Nanobody mutations at the surface of a Sphingorhabdus DUF6916 protein

The site on this DUF6916 family protein from Sphingorhabdus sp. posed a mixed chemical problem. Hydrophobic side chains lay among charged ones across helix, strand and loop, so a binder had to cover nonpolar surface without stranding polar groups. All structures and binding effects here were computed rather than measured, and could be mistaken.

Target sequence: MSDSEIPFRPMLLEEFTPLLGRVFSADCEPKAAEISLVEAYPLRENAYANRPPFMLIFHSSPEVFLVEGVYVLRCANWGPDRIAIAPIMAPANGMPGQYYQAVFS

Starting nanobody: QVQLQESGGGLVQAGGSLRLSCAASGNIDSIYSRGWYRQAPGKEREFVAAITSDGSTNYADSVKGRFTISRDNAKNTVYLQMNSLKPEDTAVYYCASGLRFYWGQGTQVTVSS

The predicted pose of the binder on its target:
């Protein structure tokens, strides 16, 4: 299914906690990139939230560099689904590589 | 800052058991998951087990049913109970928080046949 054919859907934190530590495939050119789900946690609720807000953090090896955007992700029996991700600063003592967040608010 | 220290590794016969511990010094944000990875010689570091802040667990297929992750929040410590060990479980085991944000230095587990 192409990116344009995968609809956006609501997602919940509970979909991702069983996938912690797993490698996701992100569709991109010239070939799919591998990113690992390294955190999934709730965010503080606010009056504007339509669902319980949560955060996902992904990590990739240093040679993988994804710009901010919407990607089709796949992991085992999860997906394909569209998730917006954005690069973030690596933690000071974290594993080398690139880190990304996906915020669901 | 946060430092993670593994312990409990060693040499064990196939079929045996070991329990690894990972103590954290400093303040780990309570929302971070804790987990274990391992790296055998000549191989890439691979995921073993994780436990979320709400207690949900996830395991690599190769260890399901043999390994159990648990946490003791009062001691800021996570554990990996490893049963029915096999020679292919031989590796350096690393504990992690935020799964890749903070790492320990590793503890060697060697399973002899």
């Amino acid at each position: 299914m192409s990116d344009s054919e995968i609809p956006f859907r609501p997602m919940l934190l509970e979909e991702f906690t069983p996938l912690l530590g797993r490698v996701f495939s992100a569709d991109c050119e010239p070939k799919a990139a591998e990113i690992s789900l390294v955190e999934a946690y709730p965010l503080r609720e606010n009056a504007y939230a339509n669902r319980p807000p949560f955060m996902l953090i992904f990590h990739s090896s240093p040679e993988v560099f994804l710009v901010e955007g919407v990607y089709v992700l796949r992991c085992a029996n999860w997906g394909p689904d569209r998730i917006a991700i954005a690069p973030i600063m690596a933690p000071a003592n974290g594993m080398p590589g690139q880190y990304y967040q996906a915020v669901f608010s | 800052q946060v430092q993670l220290q593994e312990s409990g590794g060693g040499l064990v016969q196939a079929g045996g058991s070991l329990r690894l511990s990972c103590a954290a010094s400093g303040n780990i944000d309570s929302i971070y998951s804790r987990g274990w990875y391992r790296q055998a010689p000549g191989k890439e570091r691979e995921f073993v087990a994780a436990i979320t802040s709400d207690g949900s667990t996830n395991y690599a297929d190769s260890v399901k049913g043999r390994f159990t992750i648990s946490r003791d929040n009062a001691k800021n410590t996570v554990y990996l109970q490893m049963n029915s060990l096999k020679p292919e479980d031989t590796a350096v085991y690393y504990c992690a928080s935020g799964l890749r944000f903070y790492w320990g230095q590793g503890t060697q587990v060697t399973v002899s046949s």

Numbering is sequential along each chain and follows no antibody scheme. Initially, the binder's CDR1 met target Glu39 and Tyr41, CDR2 lay against Thr17, Pro18 and Leu20, and CDR3 reached from Val38 to the loop around Pro91. Every mutation was made in the binder, on the best design so far.

1. Introducing S53R in CDR2 was predicted to raise binding. Neither serine nor arginine touched the target consistently. Binder Phe47 lost its packing against target Leu20, and binder Asn58 its hydrogen bond to the target's Pro18 backbone, so the contacts did not explain the gain. S53R was carried forward.

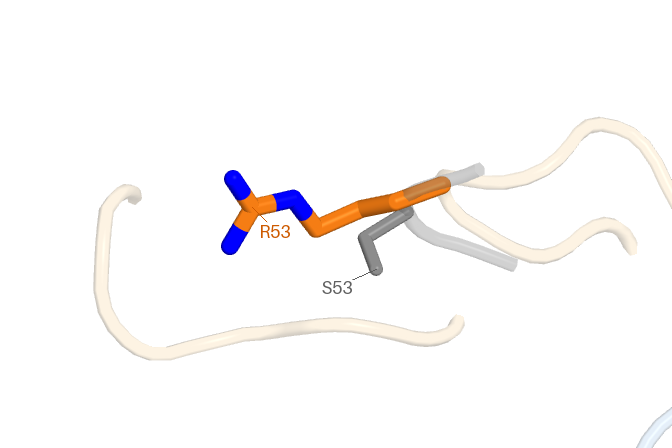
S53R, with no target residue near enough to draw; close-ups show old side chains in gray, new ones in orange and target residues in blue. The close-ups each come from a single predicted structure, whose polar contacts are dashed; the discussion ignores those that don't recur across predictions.

2. With R100F and Y102L in CDR3, modelled binding was weaker than in the best design so far. Arg100 had lain against target Val38, His59 and Met95 and hydrogen-bonded to His59, Met95 and Tyr99. Phe100 found no stable contact, while position 102 still only grazed target Asn93. Losing the arginine's interactions without replacement probably contributed, and both mutations were dropped.

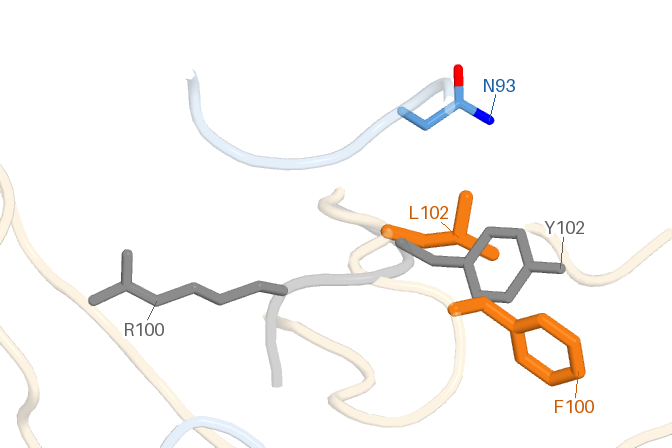
R100F and Y102L near target Asn93, with the old binder superposed on the new pose.

3. S33I, Y59N and R100K, one in each CDR, were evaluated together, and the prediction was strongly unfavorable. No reliable complex emerged. Ser33 had hydrogen-bonded to target Glu39 and the Val38 backbone, whereas Tyr59 had only brushed target Arg22. Isoleucine lacks serine's hydroxyl, and lysine offers fewer hydrogen-bonding options than arginine, so either loss might have mattered. None was kept.

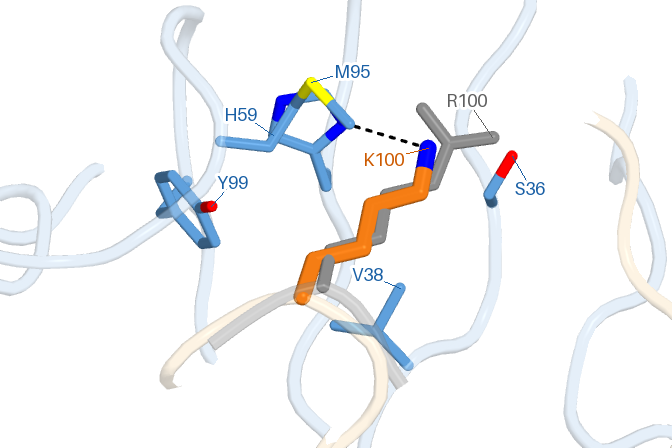
R100K beside target Ser36, Val38, His59, Met95 and Tyr99.

4. For T52N in CDR2 with F101L and Y102W in CDR3, the model expected binding to fall sharply, and placed the binder without confidence. Thr52 had rested on target Thr17, and Phe101 had covered target Glu39, Ile57, Pro91 and Tyr99; Tyr102 was peripheral. Leucine may have left that largely nonpolar patch underfilled, though no mutation was isolated. The design was discarded.

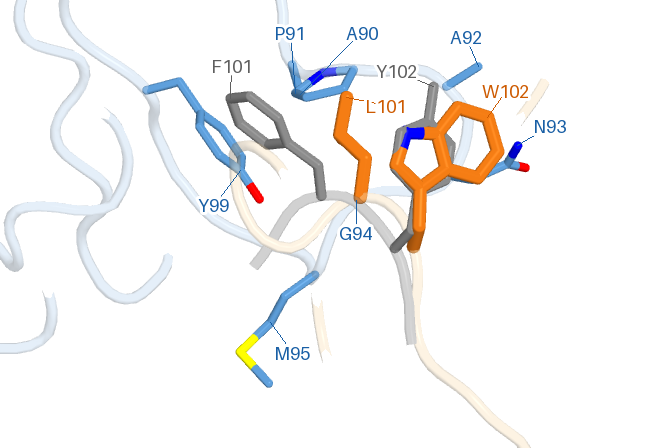
F101L and Y102W near target Pro91, Asn93 and Tyr99, with the variant superposed on the earlier pose.

5. Combining Y32L in CDR1 with T52N and F101G greatly reduced predicted binding and left the pose uncertain. Tyr32 had packed against target Tyr41 and Pro42, and glycine removed the Phe101 side chain altogether. Stripping two aromatic contacts was a plausible cause, although T52N was shared with design 4 and also remained suspect. All three were dropped.

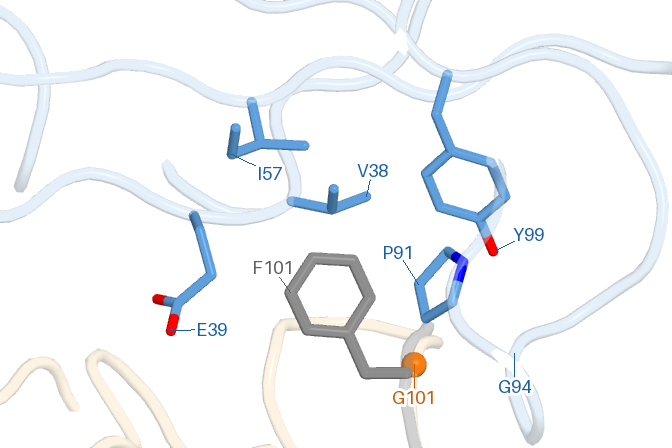
F101G beside target Glu39, Ile57, Pro91 and Tyr99, with the variant superposed on the earlier pose.

6. S33T in CDR1 with G98S in CDR3 was flagged as probably looser than the best design so far. Thr33 hydrogen-bonded to the target's Ala40 backbone but gave up serine's contacts with Leu20, Val38 and Glu39, suggesting that the added methyl displaced the hydroxyl. Ser98 scarcely reached target Glu39. A salt bridge from binder Asp61 to target Arg22 appeared, but the pair was not kept.

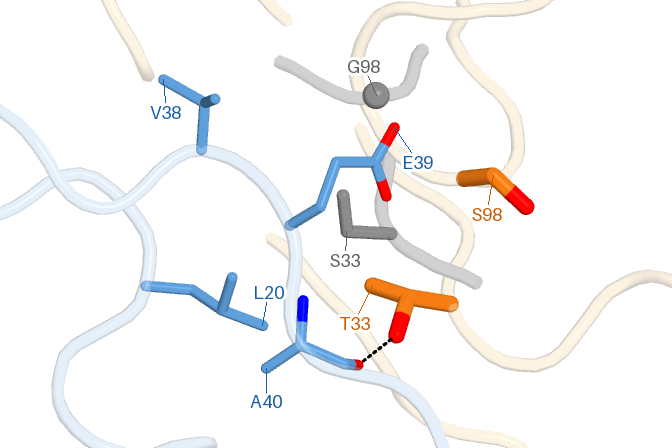
S33T and G98S beside target Leu20, Val38, Glu39 and Ala40.

7. Introducing S56M in CDR2 and G98K in CDR3 was predicted to lower binding greatly, with no dependable pose. Ser56 had skimmed target Thr17, and Gly98 target Val38 and Glu39. Lysine might have paired with the glutamate, but long side chains may have lacked room, or the loop may have needed glycine's flexibility. Neither was retained.

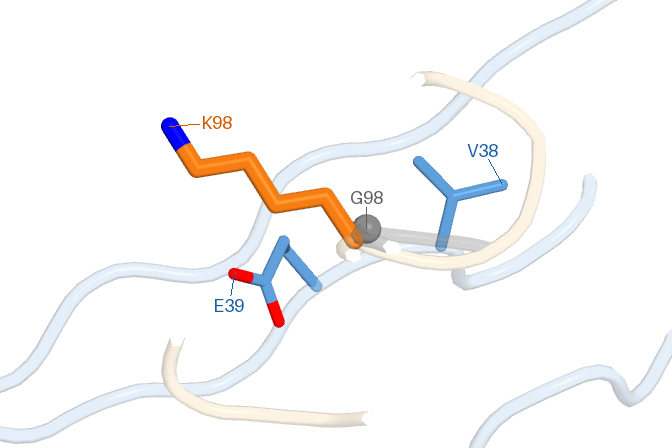
G98K beside target Val38 and Glu39.

8. With D54Y in CDR2 and F101Q, computed binding was far weaker than in the best design so far, and the binder's placement was unresolved. Asp54 had made no lasting contact. The likelier cause was that polar glutamine covered target Ile57, Pro91 and Tyr99 poorly compared with a phenyl ring. Both were dropped.

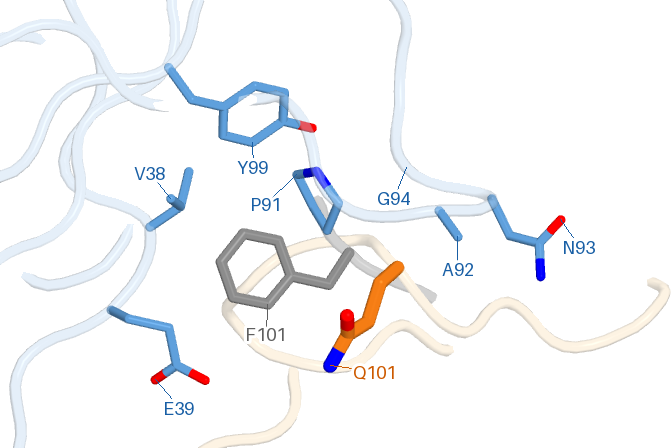
F101Q near target Glu39, Pro91 and Tyr99.

9. T52S and Y59R, both in CDR2, were evaluated together, and the prediction was strongly favorable. Ser52 kept the packing against target Thr17, while Arg59 lost tyrosine's marginal contact with target Arg22. Nearby, binder Asp54 now packed against and hydrogen-bonded to Thr17, and binder Ser56 met target Pro18. Removing a methyl may have let the loop settle against the helix, although Y59R could also have contributed. Both were carried forward.

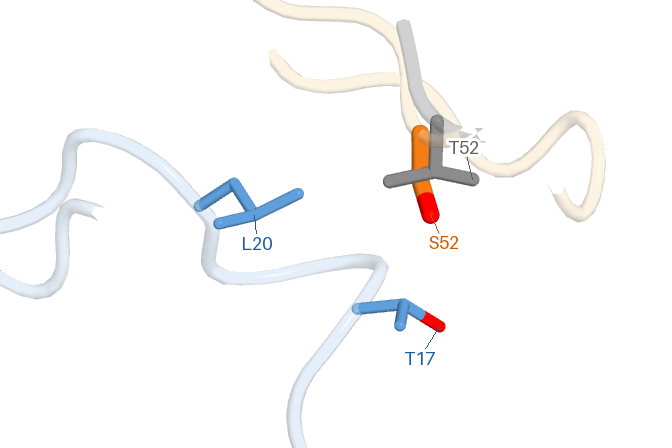
T52S beside target Thr17 and Leu20.

10. For N58Y in CDR2 with G98V and F101Y in CDR3, the model expected a steep fall in binding and gave no trustworthy pose. Asn58 had touched target Pro18 and Arg22 and hydrogen-bonded to the Leu20 backbone, a bond that tyrosine was unlikely to reproduce. Valine could have constrained CDR3, and Tyr101 added a hydroxyl to a ring that had faced mostly nonpolar surface. None was kept.

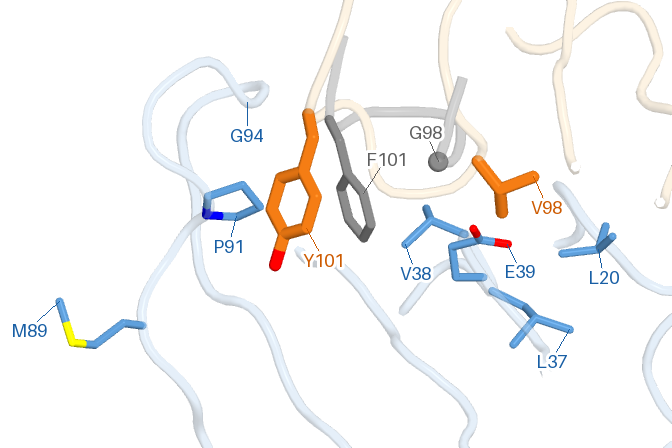
F101Y and G98V near target Val38, Glu39 and Pro91, with the variant superposed on the earlier pose.

11. Combining Y32G, T57L in CDR2 and F101Y sharply reduced predicted binding, and no convincing complex formed. Glycine removed the ring that had lain against target Tyr41 and Pro42, while Thr57 had only grazed target Pro18. F101Y had now appeared in two weakened designs, but never alone, so its share was unknown. The design was discarded.

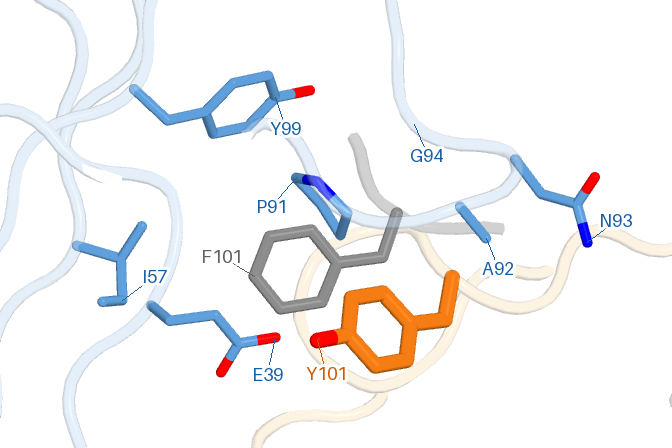
F101Y beside target Glu39, Ile57, Pro91 and Tyr99.

12. I28T in CDR1 with R100Y and F101L was flagged as probably tighter than the best design so far. Position 28 stayed out of steady contact. Tyr100 gave up arginine's hydrogen bonds and packed against target Val38, Glu39, Ile57, Pro91 and Tyr99, essentially taking over from Phe101, while Leu101 only brushed Pro91. This handover could explain why F101L was tolerated here, whereas design 4 had no ring at position 100. Binder Tyr32 and Tyr37 gained contacts with target Leu13 and Met95, respectively, although CDR1 lost backbone-mediated hydrogen bonds and its Leu20 contact. All three were carried forward.

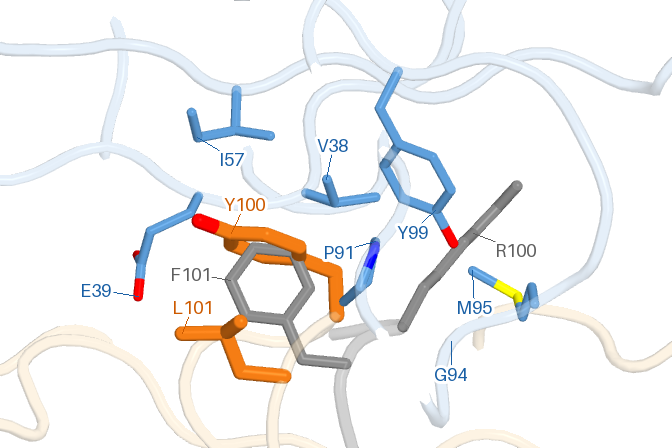
R100Y and F101L beside target Val38, Glu39, Ile57, Pro91 and Tyr99.

13. Introducing S52R and S56L in CDR2 with L101R was predicted to lower binding severely, leaving no credible pose. Both serines had sat against target Thr17, with Ser56 also hydrogen-bonding to it and touching Pro18. Larger residues probably crowded the helix, and leucine could not supply that bond. Arg101 also put a charge where leucine had skimmed target Pro91. None was retained.

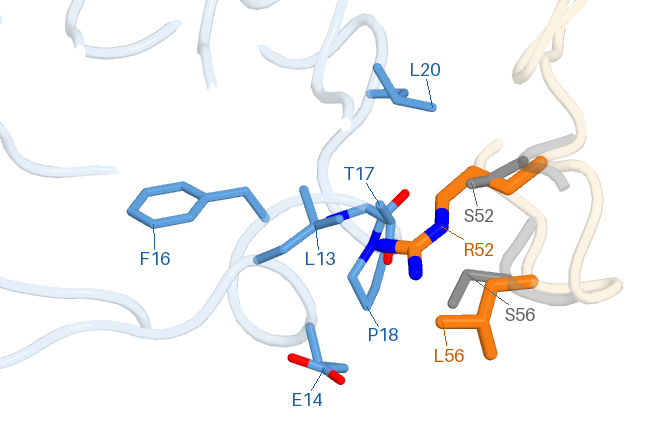
S52R and S56L near target Thr17, Pro18 and Leu20, with the variant superposed on the earlier pose.

14. With Y32R, G98P and Y100K, modelled binding was far weaker than in the best design so far, and the pose was unreliable. Charged chains replaced both the ring against target Leu13, Tyr41 and Pro42 and the ring against Ile57, Pro91 and Tyr99, probably to the detriment of nonpolar packing. Proline may also have distorted CDR3. All were dropped.

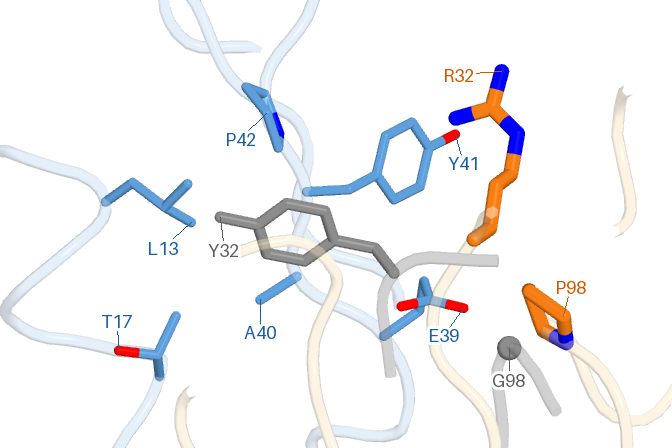
Y32R and G98P near target Leu13, Glu39, Tyr41 and Pro42.

15. L101W in CDR3 was evaluated alone, and the prediction was strongly unfavorable. Tryptophan packed against target Pro91, which leucine had scarcely reached, and binder Asp61 formed a salt bridge with target Arg22. These added contacts did not explain the loss; a second large ring beside Tyr100 may have strained the loop. Leu101 was kept.

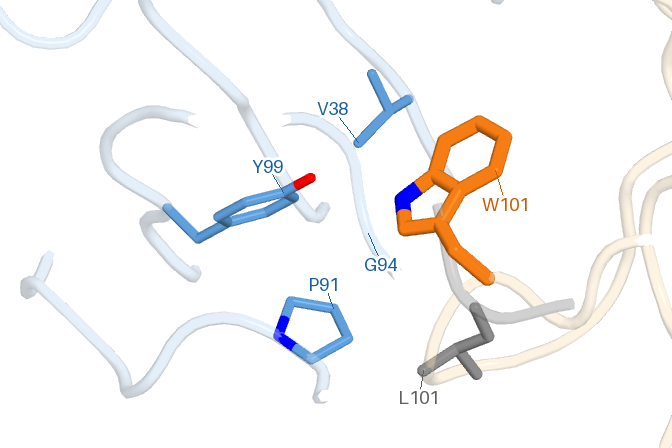
L101W near target Val38, Pro91, Gly94 and Tyr99.

16. For S33G in CDR1 with S52F and T57A in CDR2, the model expected binding to fall steeply, with no settled pose. Glycine removed the hydroxyl bonded to target Glu39, and phenylalanine brought bulk to the close approach at target Thr17. Either seemed a likelier cause than trimming Thr57, which had hardly touched target Pro18. The design was discarded.

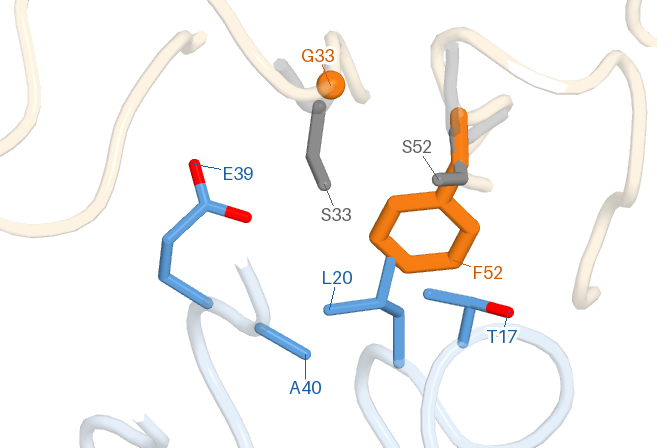
S52F and S33G near target Thr17, Leu20 and Glu39, with the variant superposed on the earlier pose.

17. Combining S33E, D54S and G98F, one in each CDR, greatly reduced predicted binding and left the complex ill defined. Glu33 replaced a hydrogen-bond donor to target Glu39 with a like charge, probably causing repulsion. D54S altered a partner of target Thr17, and Phe98 may have crowded target Val38 and Glu39. None was kept.

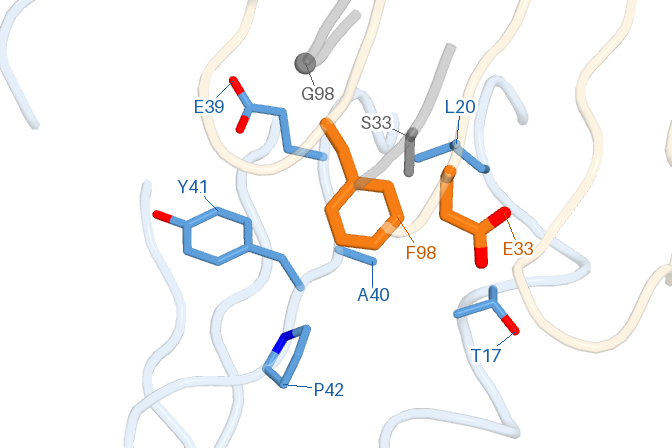
G98F and S33E near target Leu20, Glu39 and Ala40.

18. A50F in CDR2 was flagged as probably much looser than the best design so far, and yielded no reliable pose. Alanine's methyl had packed against target Leu20. Phenylalanine is also nonpolar, so this isolated mutation pointed to a lack of room. Ala50 was retained.

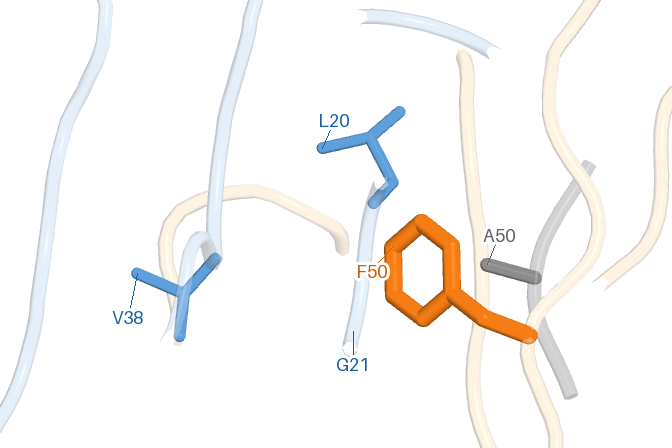
A50F beside target Leu20, Gly21 and Val38.

Design 12 was the best overall, carrying I28T, T52S, S53R, Y59R, R100Y and F101L. Its interface was modelled with confidence, and its predicted binding was far better than that of the starting nanobody.

Final nanobody: QVQLQESGGGLVQAGGSLRLSCAASGNTDSIYSRGWYRQAPGKEREFVAAISRDGSTNRADSVKGRFTISRDNAKNTVYLQMNSLKPEDTAVYYCASGLYLYWGQGTQVTVSS

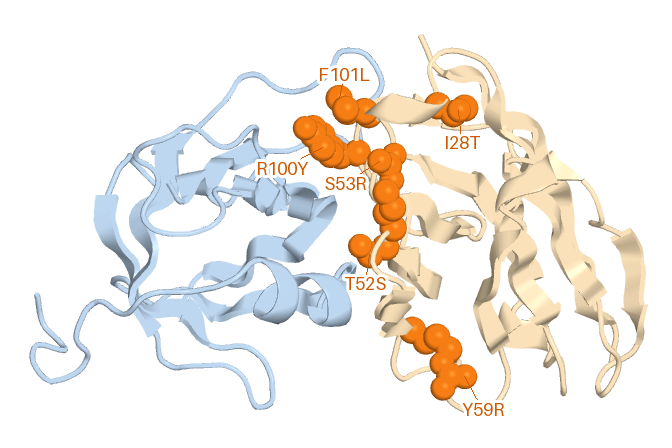
The final complex, with the target in pale blue, the binder in pale orange and side chains differing from the start as orange spheres.

The predictions favored one aromatic ring from CDR3 over target Val38, Glu39, Ile57, Pro91 and Tyr99, best supplied by binder Tyr100 with leucine beside it. They also favored binder Tyr32 against target Leu13, Tyr41 and Pro42. Small polar residues suited the polar contacts: binder Ser33 at target Glu39, binder Ser52, Asp54 and Ser56 around target Thr17, and binder Asn58 at the target's Leu20 backbone. Leu20 itself was covered by binder Phe47, Leu99 and the small Ala50, and target Met95 by binder Tyr37 and Trp103. Arg53 and Arg59 accompanied gains without steady contacts.

The clearest things to avoid, each tested alone, were phenylalanine at binder position 50 and tryptophan at 101 beside Tyr100. On the less certain evidence of combined mutations, the predictions also disfavored replacing binder Tyr32, Ser33 or Gly98, enlarging positions 52 or 56, and leaving the target's Ile57 and Pro91 patch without an aromatic partner.